# Minibinder mutants against a Methylobacterium PepSY domain-containing protein

Target, a PepSY domain-containing protein from Methylobacterium: MTGPIRLATITALFVAATAMPARADRAPNAEERTAIEKKLQSEGYTAWESIELEDSGVWEIDDAVGKDGKKYDLRLKSGTYEITDRKAD

Starting minibinder: SERERLFLAAVEAQQEAQRNPSPETLLRAQERIEKLSPDRRRNFAGGFLDAVREYYEREARKAQ

In silico complex, binder last:
């Protein structure tokens, strides 16, 4: 084993998306998730708990961790992914 | 819940790796992130890679 840090384990596994049943909101598809992740990263968020599309057509991001180290609940527009609301936890 | 506890533990370790990037802090963050379900692990990928990038940038600055 020649890799001192196992970074590939974190970035290579897209396996789990197929097993998320029984929620009123839905998970993003691959294109949506990539776009949302890029938006969150560009705004300085370093982790989040979940991404869900509400029936209303609004994206909800739970527990997004900002550069200030604080957690926020975010709402994003569909299509543009503009952040329209941010509420501190 | 155990899910929330694991999430918060991963956040704590990743934040420490971002503040003090080193092989030790990066490994600890990786270990905690790996305890999460697969769909939750990817939510840390950007932040973890930022910490890795900062580590190598600091190493490069030491060579200047």
């Amino acid at each position: 084993m020649t890799g001192p840090i196992r970074l590939a384990t974190i970035t290579a596994l897209f396996v789990a998306a197929t097993a998320m049943p029984a929620r009123a909101d839905r998970a993003p598809n691959a294109e949506e998730r990539t776009a949302i992740e890029k938006k969150l990263q560009s705004e300085g968020y370093t982790a989040w708990e979940s991404i869900e599309l509400e029936d209303s057509g609004v994206w909800e991001i739970d527990d997004a961790v900002g550069k200030d180290g604080k957690k926020y609940d975010l709402r994003l527009k569909s299509g543009t992914y503009e952040i329209t609301d941010r509420k501190a936890d | 819940s155990e899910r929330e506890r694991l999430f918060l533990a991963a956040v704590e370790a990743q934040q420490e790796a971002q503040r003090n990037p080193s092989p030790e802090t990066l490994l600890r963050a990786q270990e905690r992130i790996e305890k999460l379900s697969p769909d939750r692990r990817r939510n840390f990928a950007g932040g973890f890679l930022d910490a890795v990038r900062e580590y190598y940038e600091r190493e490069a600055r030491k060579a200047q």

All structures and binding outcomes here are computed predictions, not assay results.

## The interface around target Ala47, Trp48 and Glu49

Phe44→Tyr, in binder helix 3, is predicted to diminish binding sharply. In the parent, the best design so far, Phe44 packs against target Ala47, whereas the mutant has no reliable pose. Tyrosine adds only a hydroxyl, which suggests that this spot lacks either room or a partner for a polar group.

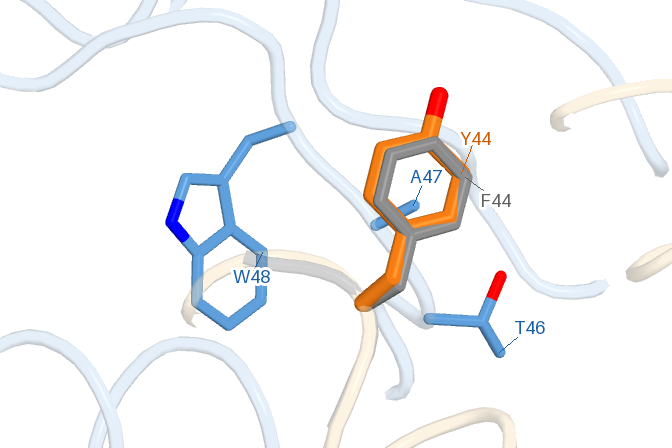
Phe44→Tyr on the parent's pose near target Thr46, Ala47 and Trp48, with the old side chain gray, the new one orange and target residues blue. These views use one predicted model apiece and draw its polar contacts as dashes; only those that persist from model to model count as bonds in the text.

The triple mutant Phe7→Gln, Gln30→Gly and Glu34→Gln underperforms badly in silico and cannot be placed with confidence. In the parent, Phe7 of helix 1 lies against target Trp48, Glu49 and Asp63. In helix 2, Gln30 touches target Ile10 and Glu34 has no lasting contact. Losing the aromatic ring could be costly, as could putting flexible glycine in a helix, but the effects cannot be separated.

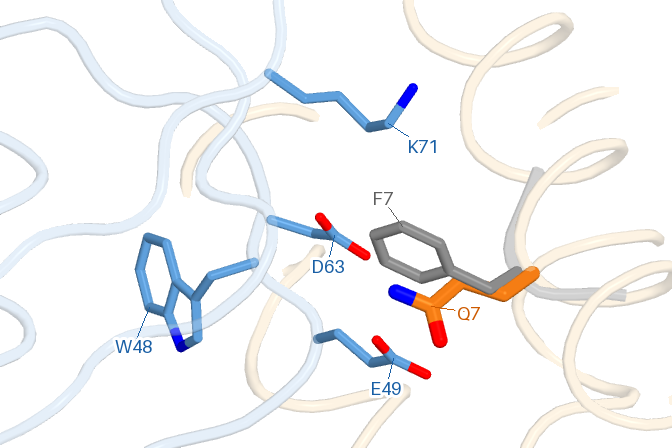
Phe7→Gln on the parent's pose, with target Trp48, Glu49, Asp63 and Lys71.

Together, Gln14→Ser, Arg40→His and Phe48→Met are predicted to diminish binding greatly. The parent's Gln14 hydrogen-bonds to the backbone of target Thr46, while its Arg40 and Phe48 rest on target Glu49 and Ile10, respectively. Shorter or less rigid replacements may fail to keep these contacts, but the mutant's pose is too uncertain to say, and no single mutation can be blamed.

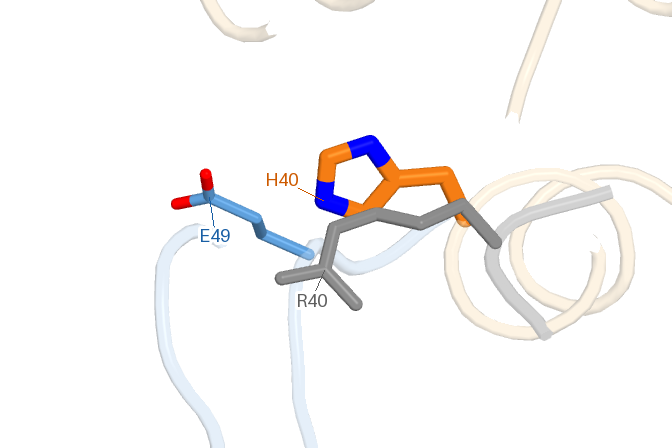
Arg40→His on the parent's pose, beside target Glu49.

With Asn43→Arg in helix 3, the binder falls far behind the parent in silico. Asn43 hydrogen-bonds to the backbone of target Trp48 and Glu49, makes a further hydrogen bond to Trp48 and packs against it. No dependable pose emerges with arginine. Although acidic target residues are nearby, its long side chain probably cannot reproduce the close fit of a small amide.

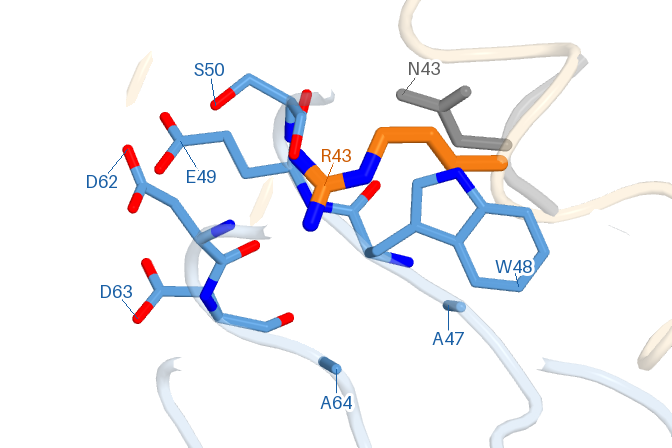
Asn43→Arg on the parent's pose, with target residues including Trp48, Glu49 and Asp63.

Glu4→Arg, near the start of helix 1, is predicted to boost binding. The glutamate has no stable target contact, but in a shifted pose the arginine forms salt bridges with target Glu49, Asp63 and Asp89. Reversing the charge likely turns an unfavorable approach to this acidic cluster into an attraction. This mutant becomes the parent.

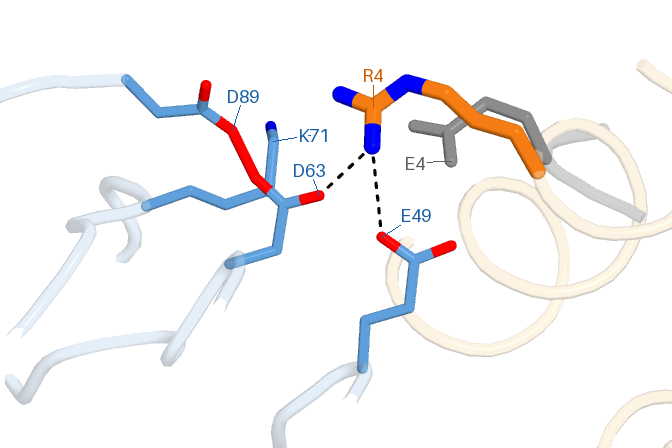
Glu4→Arg with target Glu49, Asp63, Lys71 and Asp89.

Phe44→Leu underperforms by a wide margin in silico. Leucine only grazes target Ala47, and the binder moves. Its Arg40 gains packing on target Glu49, but it loses the Arg4 salt bridge to Glu49, the Phe7 contact with Asp63 and the Gln14 bond to the Thr46 backbone. Hydrophobicity alone seems insufficient here, and the flat ring may help seat the whole binder.

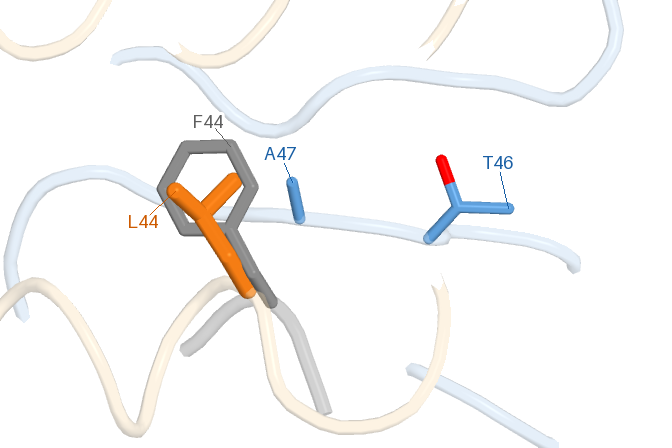
Phe44→Leu beside target Thr46 and Ala47.

A large drop in binding is predicted for Phe7→Trp. The parent's phenyl ring fits against target Trp48, Glu49 and Asp63, while the mutant finds no convincing pose. Tryptophan is also aromatic, so its greater size or different shape is the likely problem.

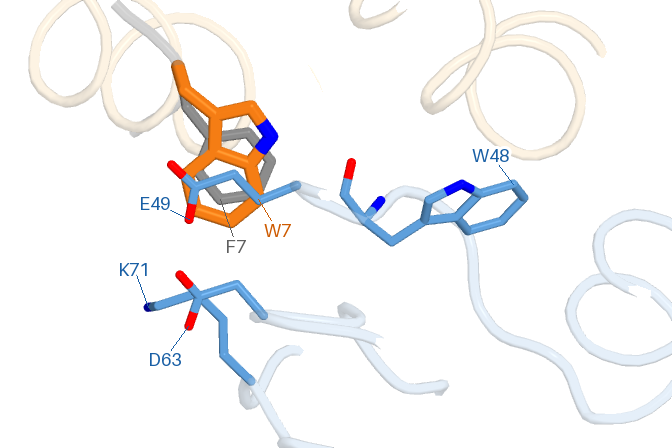
Phe7→Trp on the parent's pose, with target Trp48, Glu49, Asp63 and Lys71.

The Arg40→Leu mutant outperforms the parent in silico. In this parent, Arg40 of helix 3 hydrogen-bonds to the backbone of target Glu49, and leucine packs against that residue instead. As the pose shifts, binder Arg3 gains a bond to the Glu49 backbone, while Asn43 loses its own and Gly47 loses a backbone bond to target Thr46. A compact nonpolar side chain may suit this spot, where the arginine forms no salt bridge. Leu40 is carried forward.

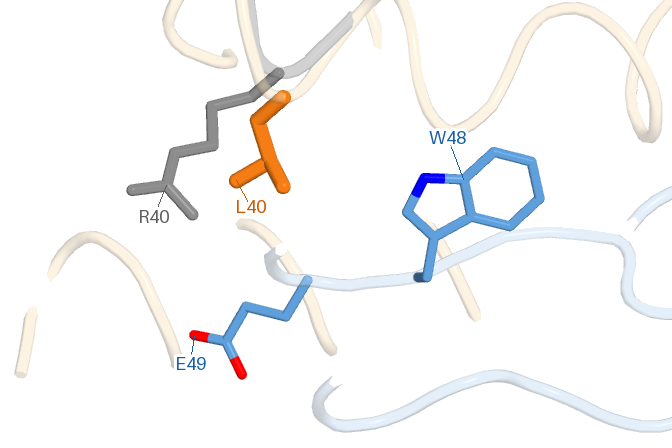
Arg40→Leu near target Trp48 and Glu49, with the old binder laid onto the new pose.

## Binder helices 2 and 3 away from the target's strands

Leu26→Val, in helix 2, is predicted to diminish binding substantially. Leu26 packs on Ile5 near the target's N-terminus, a contact that the shorter valine does not hold. The pose shifts and binder Gln14 loses its bond to the target Thr46 backbone. New contacts from binder Phe7 to target Ala47, and from Asn43 to the backbone of Trp48 and Glu49, evidently do not compensate.

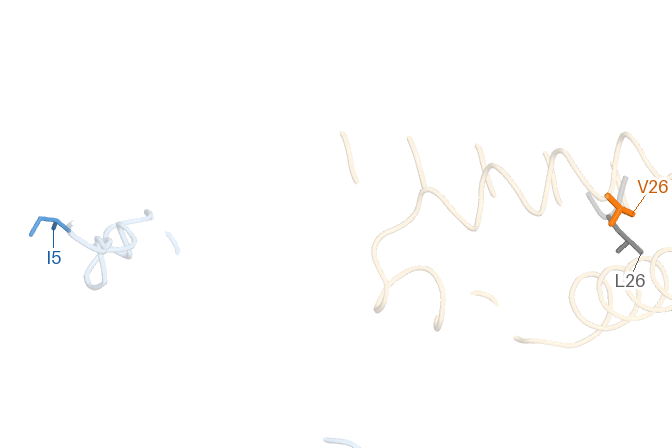
Leu26→Val beside target Ile5.

In silico, Leu26→Phe underperforms heavily. The larger side chain also fails to keep contact with target Ile5, and binder Gln14 again loses its Thr46 backbone bond, although Arg4 gains packing on target Glu49 and Phe7 on Ala47. Since smaller and larger hydrophobic residues both fare poorly, leucine's particular shape probably matters, either against the target or within the binder's fold.

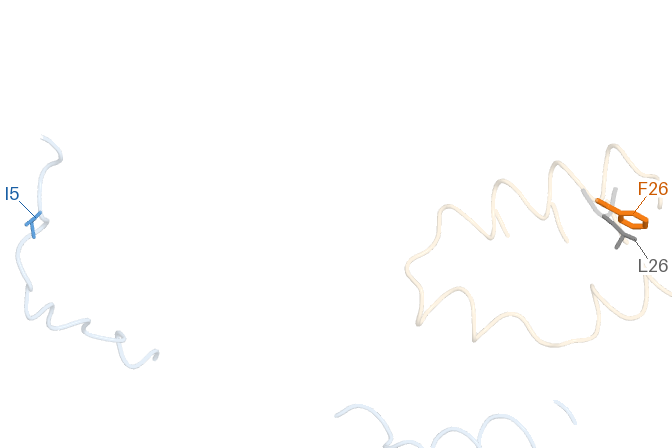
Leu26→Phe beside target Ile5.

Ala29→Leu, also in helix 2, leaves predicted binding about the same. Neither residue makes a persistent target contact. The pose adjusts: binder Gln14 trades its bond to the backbone of target Thr46 for another hydrogen bond to that residue, and Gly47 regains its backbone bond there. The extra bulk appears tolerated, but the parent keeps alanine.

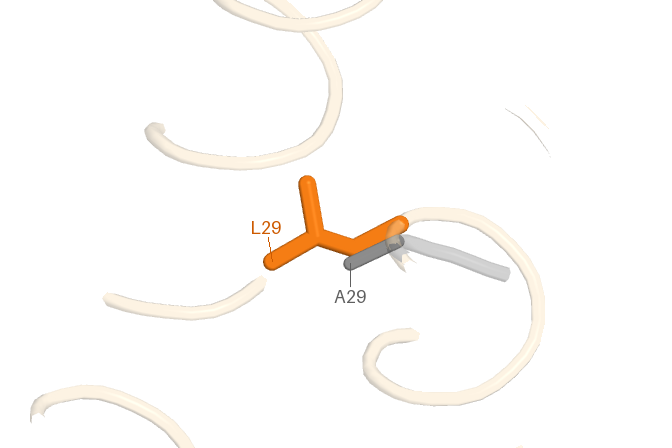
Ala29→Leu, with no target residue near enough to draw.

Phe48→Lys, in helix 3, is predicted to diminish binding severely. The phenylalanine packs on target Ile10, whereas lysine has no steady partner. In the shifted pose, binder Arg4, Phe7 and Asn43 pick up contacts with target Glu49, Ala47 and Trp48, respectively, and Gln14 loses its Thr46 backbone bond. A flexible, charged side chain is probably a poor substitute in this hydrophobic setting.

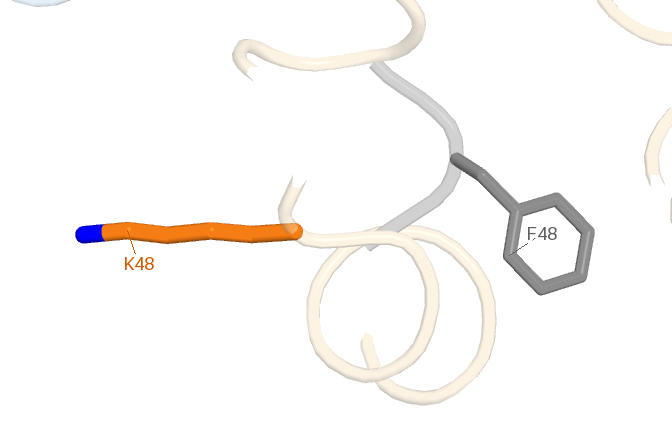
Phe48→Lys with the old binder laid onto the new pose and no target residue in drawing range.

The conservative mutation Arg42→Lys underperforms in silico. From helix 3, Arg42 forms a salt bridge with Glu37 on a target helix and packs against target Arg33, despite their like charges. Lysine loses both interactions as the pose shifts, yet stays close to the charge of Arg33. Arginine's longer reach and flat guanidinium group seem to matter beyond its positive charge.

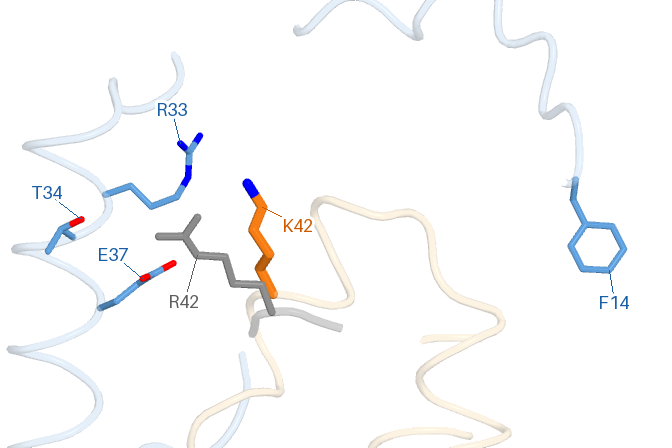
Arg42→Lys with target Phe14, Arg33, Thr34 and Glu37.

For Asp50→Ser, predicted binding is essentially unchanged. This helix 3 position has no regular target contact with either side chain, which may explain why removing its charge matters little. The parent retains aspartate.

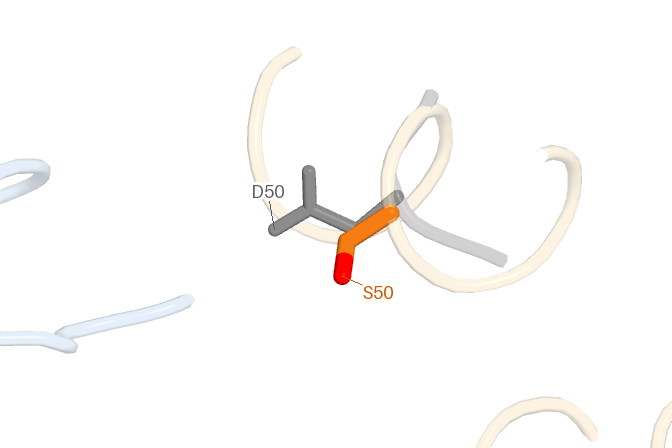
Asp50→Ser, with no target residue close enough to show.

Pro23→Tyr, in helix 2, is predicted to diminish binding. Proline only brushes target Ile5, and the much larger tyrosine establishes no lasting contact. So small a contact change hardly explains the result, though proline may also help shape the start of the helix.

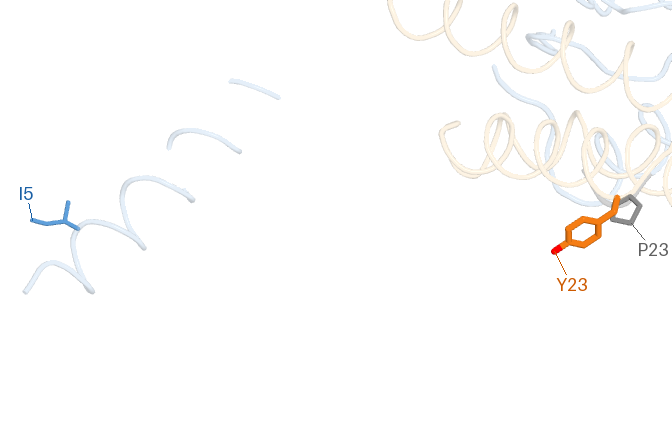
Pro23→Tyr near target Ile5.

## The target's loops and the Trp48 region

The helix 1 triple mutant Gln14→Ile, Gln15→Thr and Gln18→Asn outperforms the parent in silico. Gln14's bond to the target Thr46 backbone gives way to a light touch from isoleucine. Thr15 packs on target Gly69, whose backbone Gln15 hydrogen-bonds in the parent. Asn18 hydrogen-bonds to target Lys67, replacing Gln18's faint contact with Thr46.

The pose shifts, restoring the backbone bonds from binder Asn43 to target Glu49 and from Gly47 to Thr46, while Arg3 loses its bond to Glu49. Shorter side chains may let the binder settle better against these loops, though no one mutation can be credited. All three pass into the new parent.

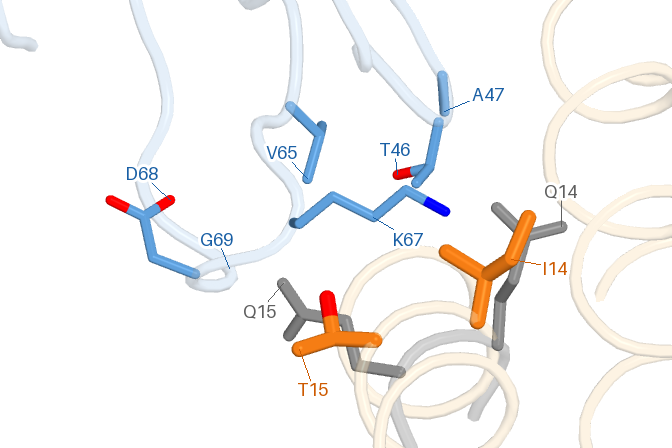
Gln15→Thr and Gln14→Ile with target Thr46, Ala47, Val65, Lys67, Asp68 and Gly69.

Phe44→Trp is predicted to diminish binding drastically. Phenylalanine's packing on target Ala47 gives way to a complex with no trustworthy pose, perhaps because the indole is too bulky. Taken with tyrosine and leucine, this points to a site closely matched to a plain phenyl ring.

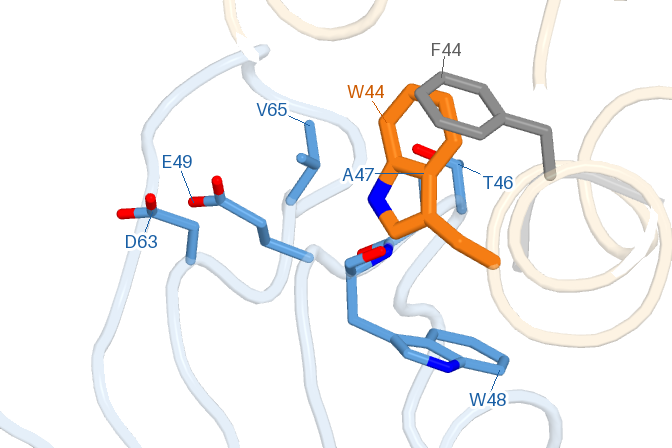
Phe44→Trp on the parent's pose, with target residues including Ala47, Trp48 and Val65.

In silico, the Thr15→Glu mutant underperforms by a long way. Both side chains pack on target Gly69, so the contacts do not account for the difference. Neutral glutamine, of similar size, is accommodated here in earlier parents, which suggests that a negative charge is unwelcome near target Asp68 and the loop's backbone carbonyls.

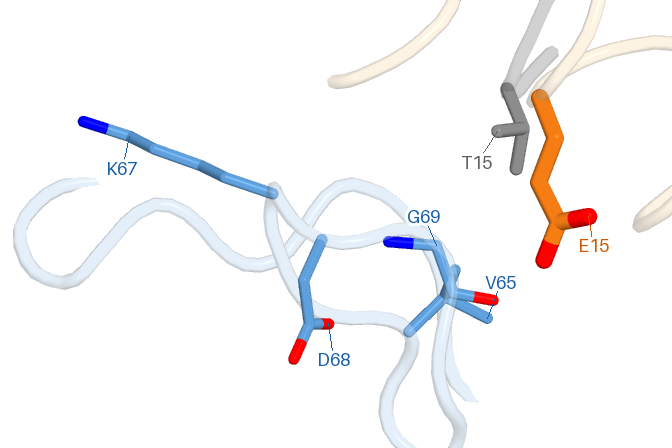
Thr15→Glu with target Val65, Lys67, Asp68 and Gly69.

Predicted binding falls steeply with Asn43→Trp. The parent's Asn43 hydrogen-bonds to target Trp48 and to the backbone of Trp48 and Glu49, whereas the mutant cannot be positioned reliably. Like arginine, tryptophan is probably too large and cannot present the same hydrogen-bonding groups.

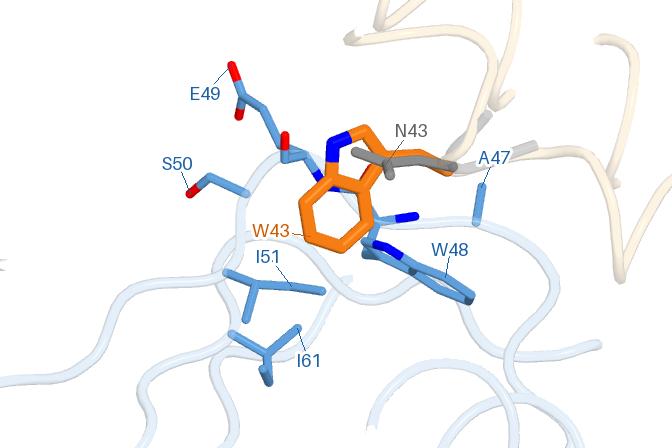
Asn43→Trp on the parent's pose, with target residues including Trp48, Glu49 and Ser50.

## What the target wants from a binder

The best design carries Glu4→Arg, Gln14→Ile, Gln15→Thr, Gln18→Asn and Arg40→Leu. It far outperforms the starting binder in silico, and its interface is modelled with confidence.

Best design: SERRRLFLAAVEAITEANRNPSPETLLRAQERIEKLSPDLRRNFAGGFLDAVREYYEREARKAQ

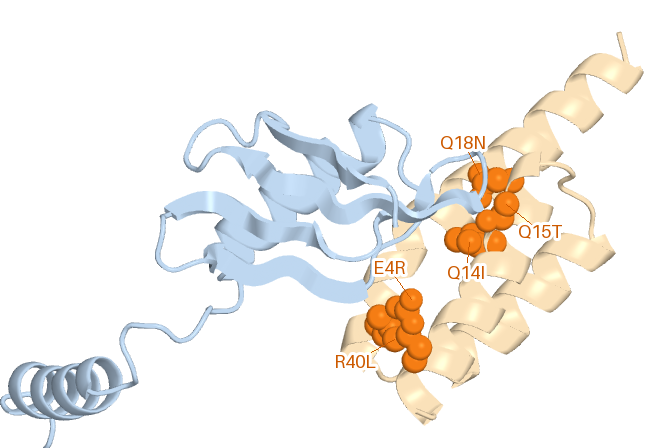
The whole final complex, with the target pale blue, the binder pale orange and side chains that differ from the start as orange spheres.

The predictions favor a closely fitted center around target Thr46 to Glu49. Binder Phe7 and Phe44 supply phenyl rings, Asn43 supplies a small amide that bonds to the target backbone, and Leu40 packs on target Glu49. Backbone hydrogen bonding between binder Gly47 and target Thr46 completes this region.

Around the center, the predictions favor arginine at binder position 4, pairing with target Glu49 and Asp63 despite nearby Lys71, and at position 42, reaching target Glu37. Along helix 1, Leu8 and Val11 provide nonpolar packing on target Lys71 and Val65. Compact, neutral Thr15 and Asn18 meet the target's Lys67 to Gly69 loop and are favored as a set with Ile14.

Binder Pro23, Leu26 and Phe48 are worth keeping, although their contacts with the target's N-terminal segment are not part of the final predicted interface, and their role may be partly structural. Positions 29 and 50 tolerate the mutations tried. The predictions argue against extra bulk at binder positions 7, 43 and 44, leucine at 44, acidic side chains at 4 and 15, and lysine at 42 or 48.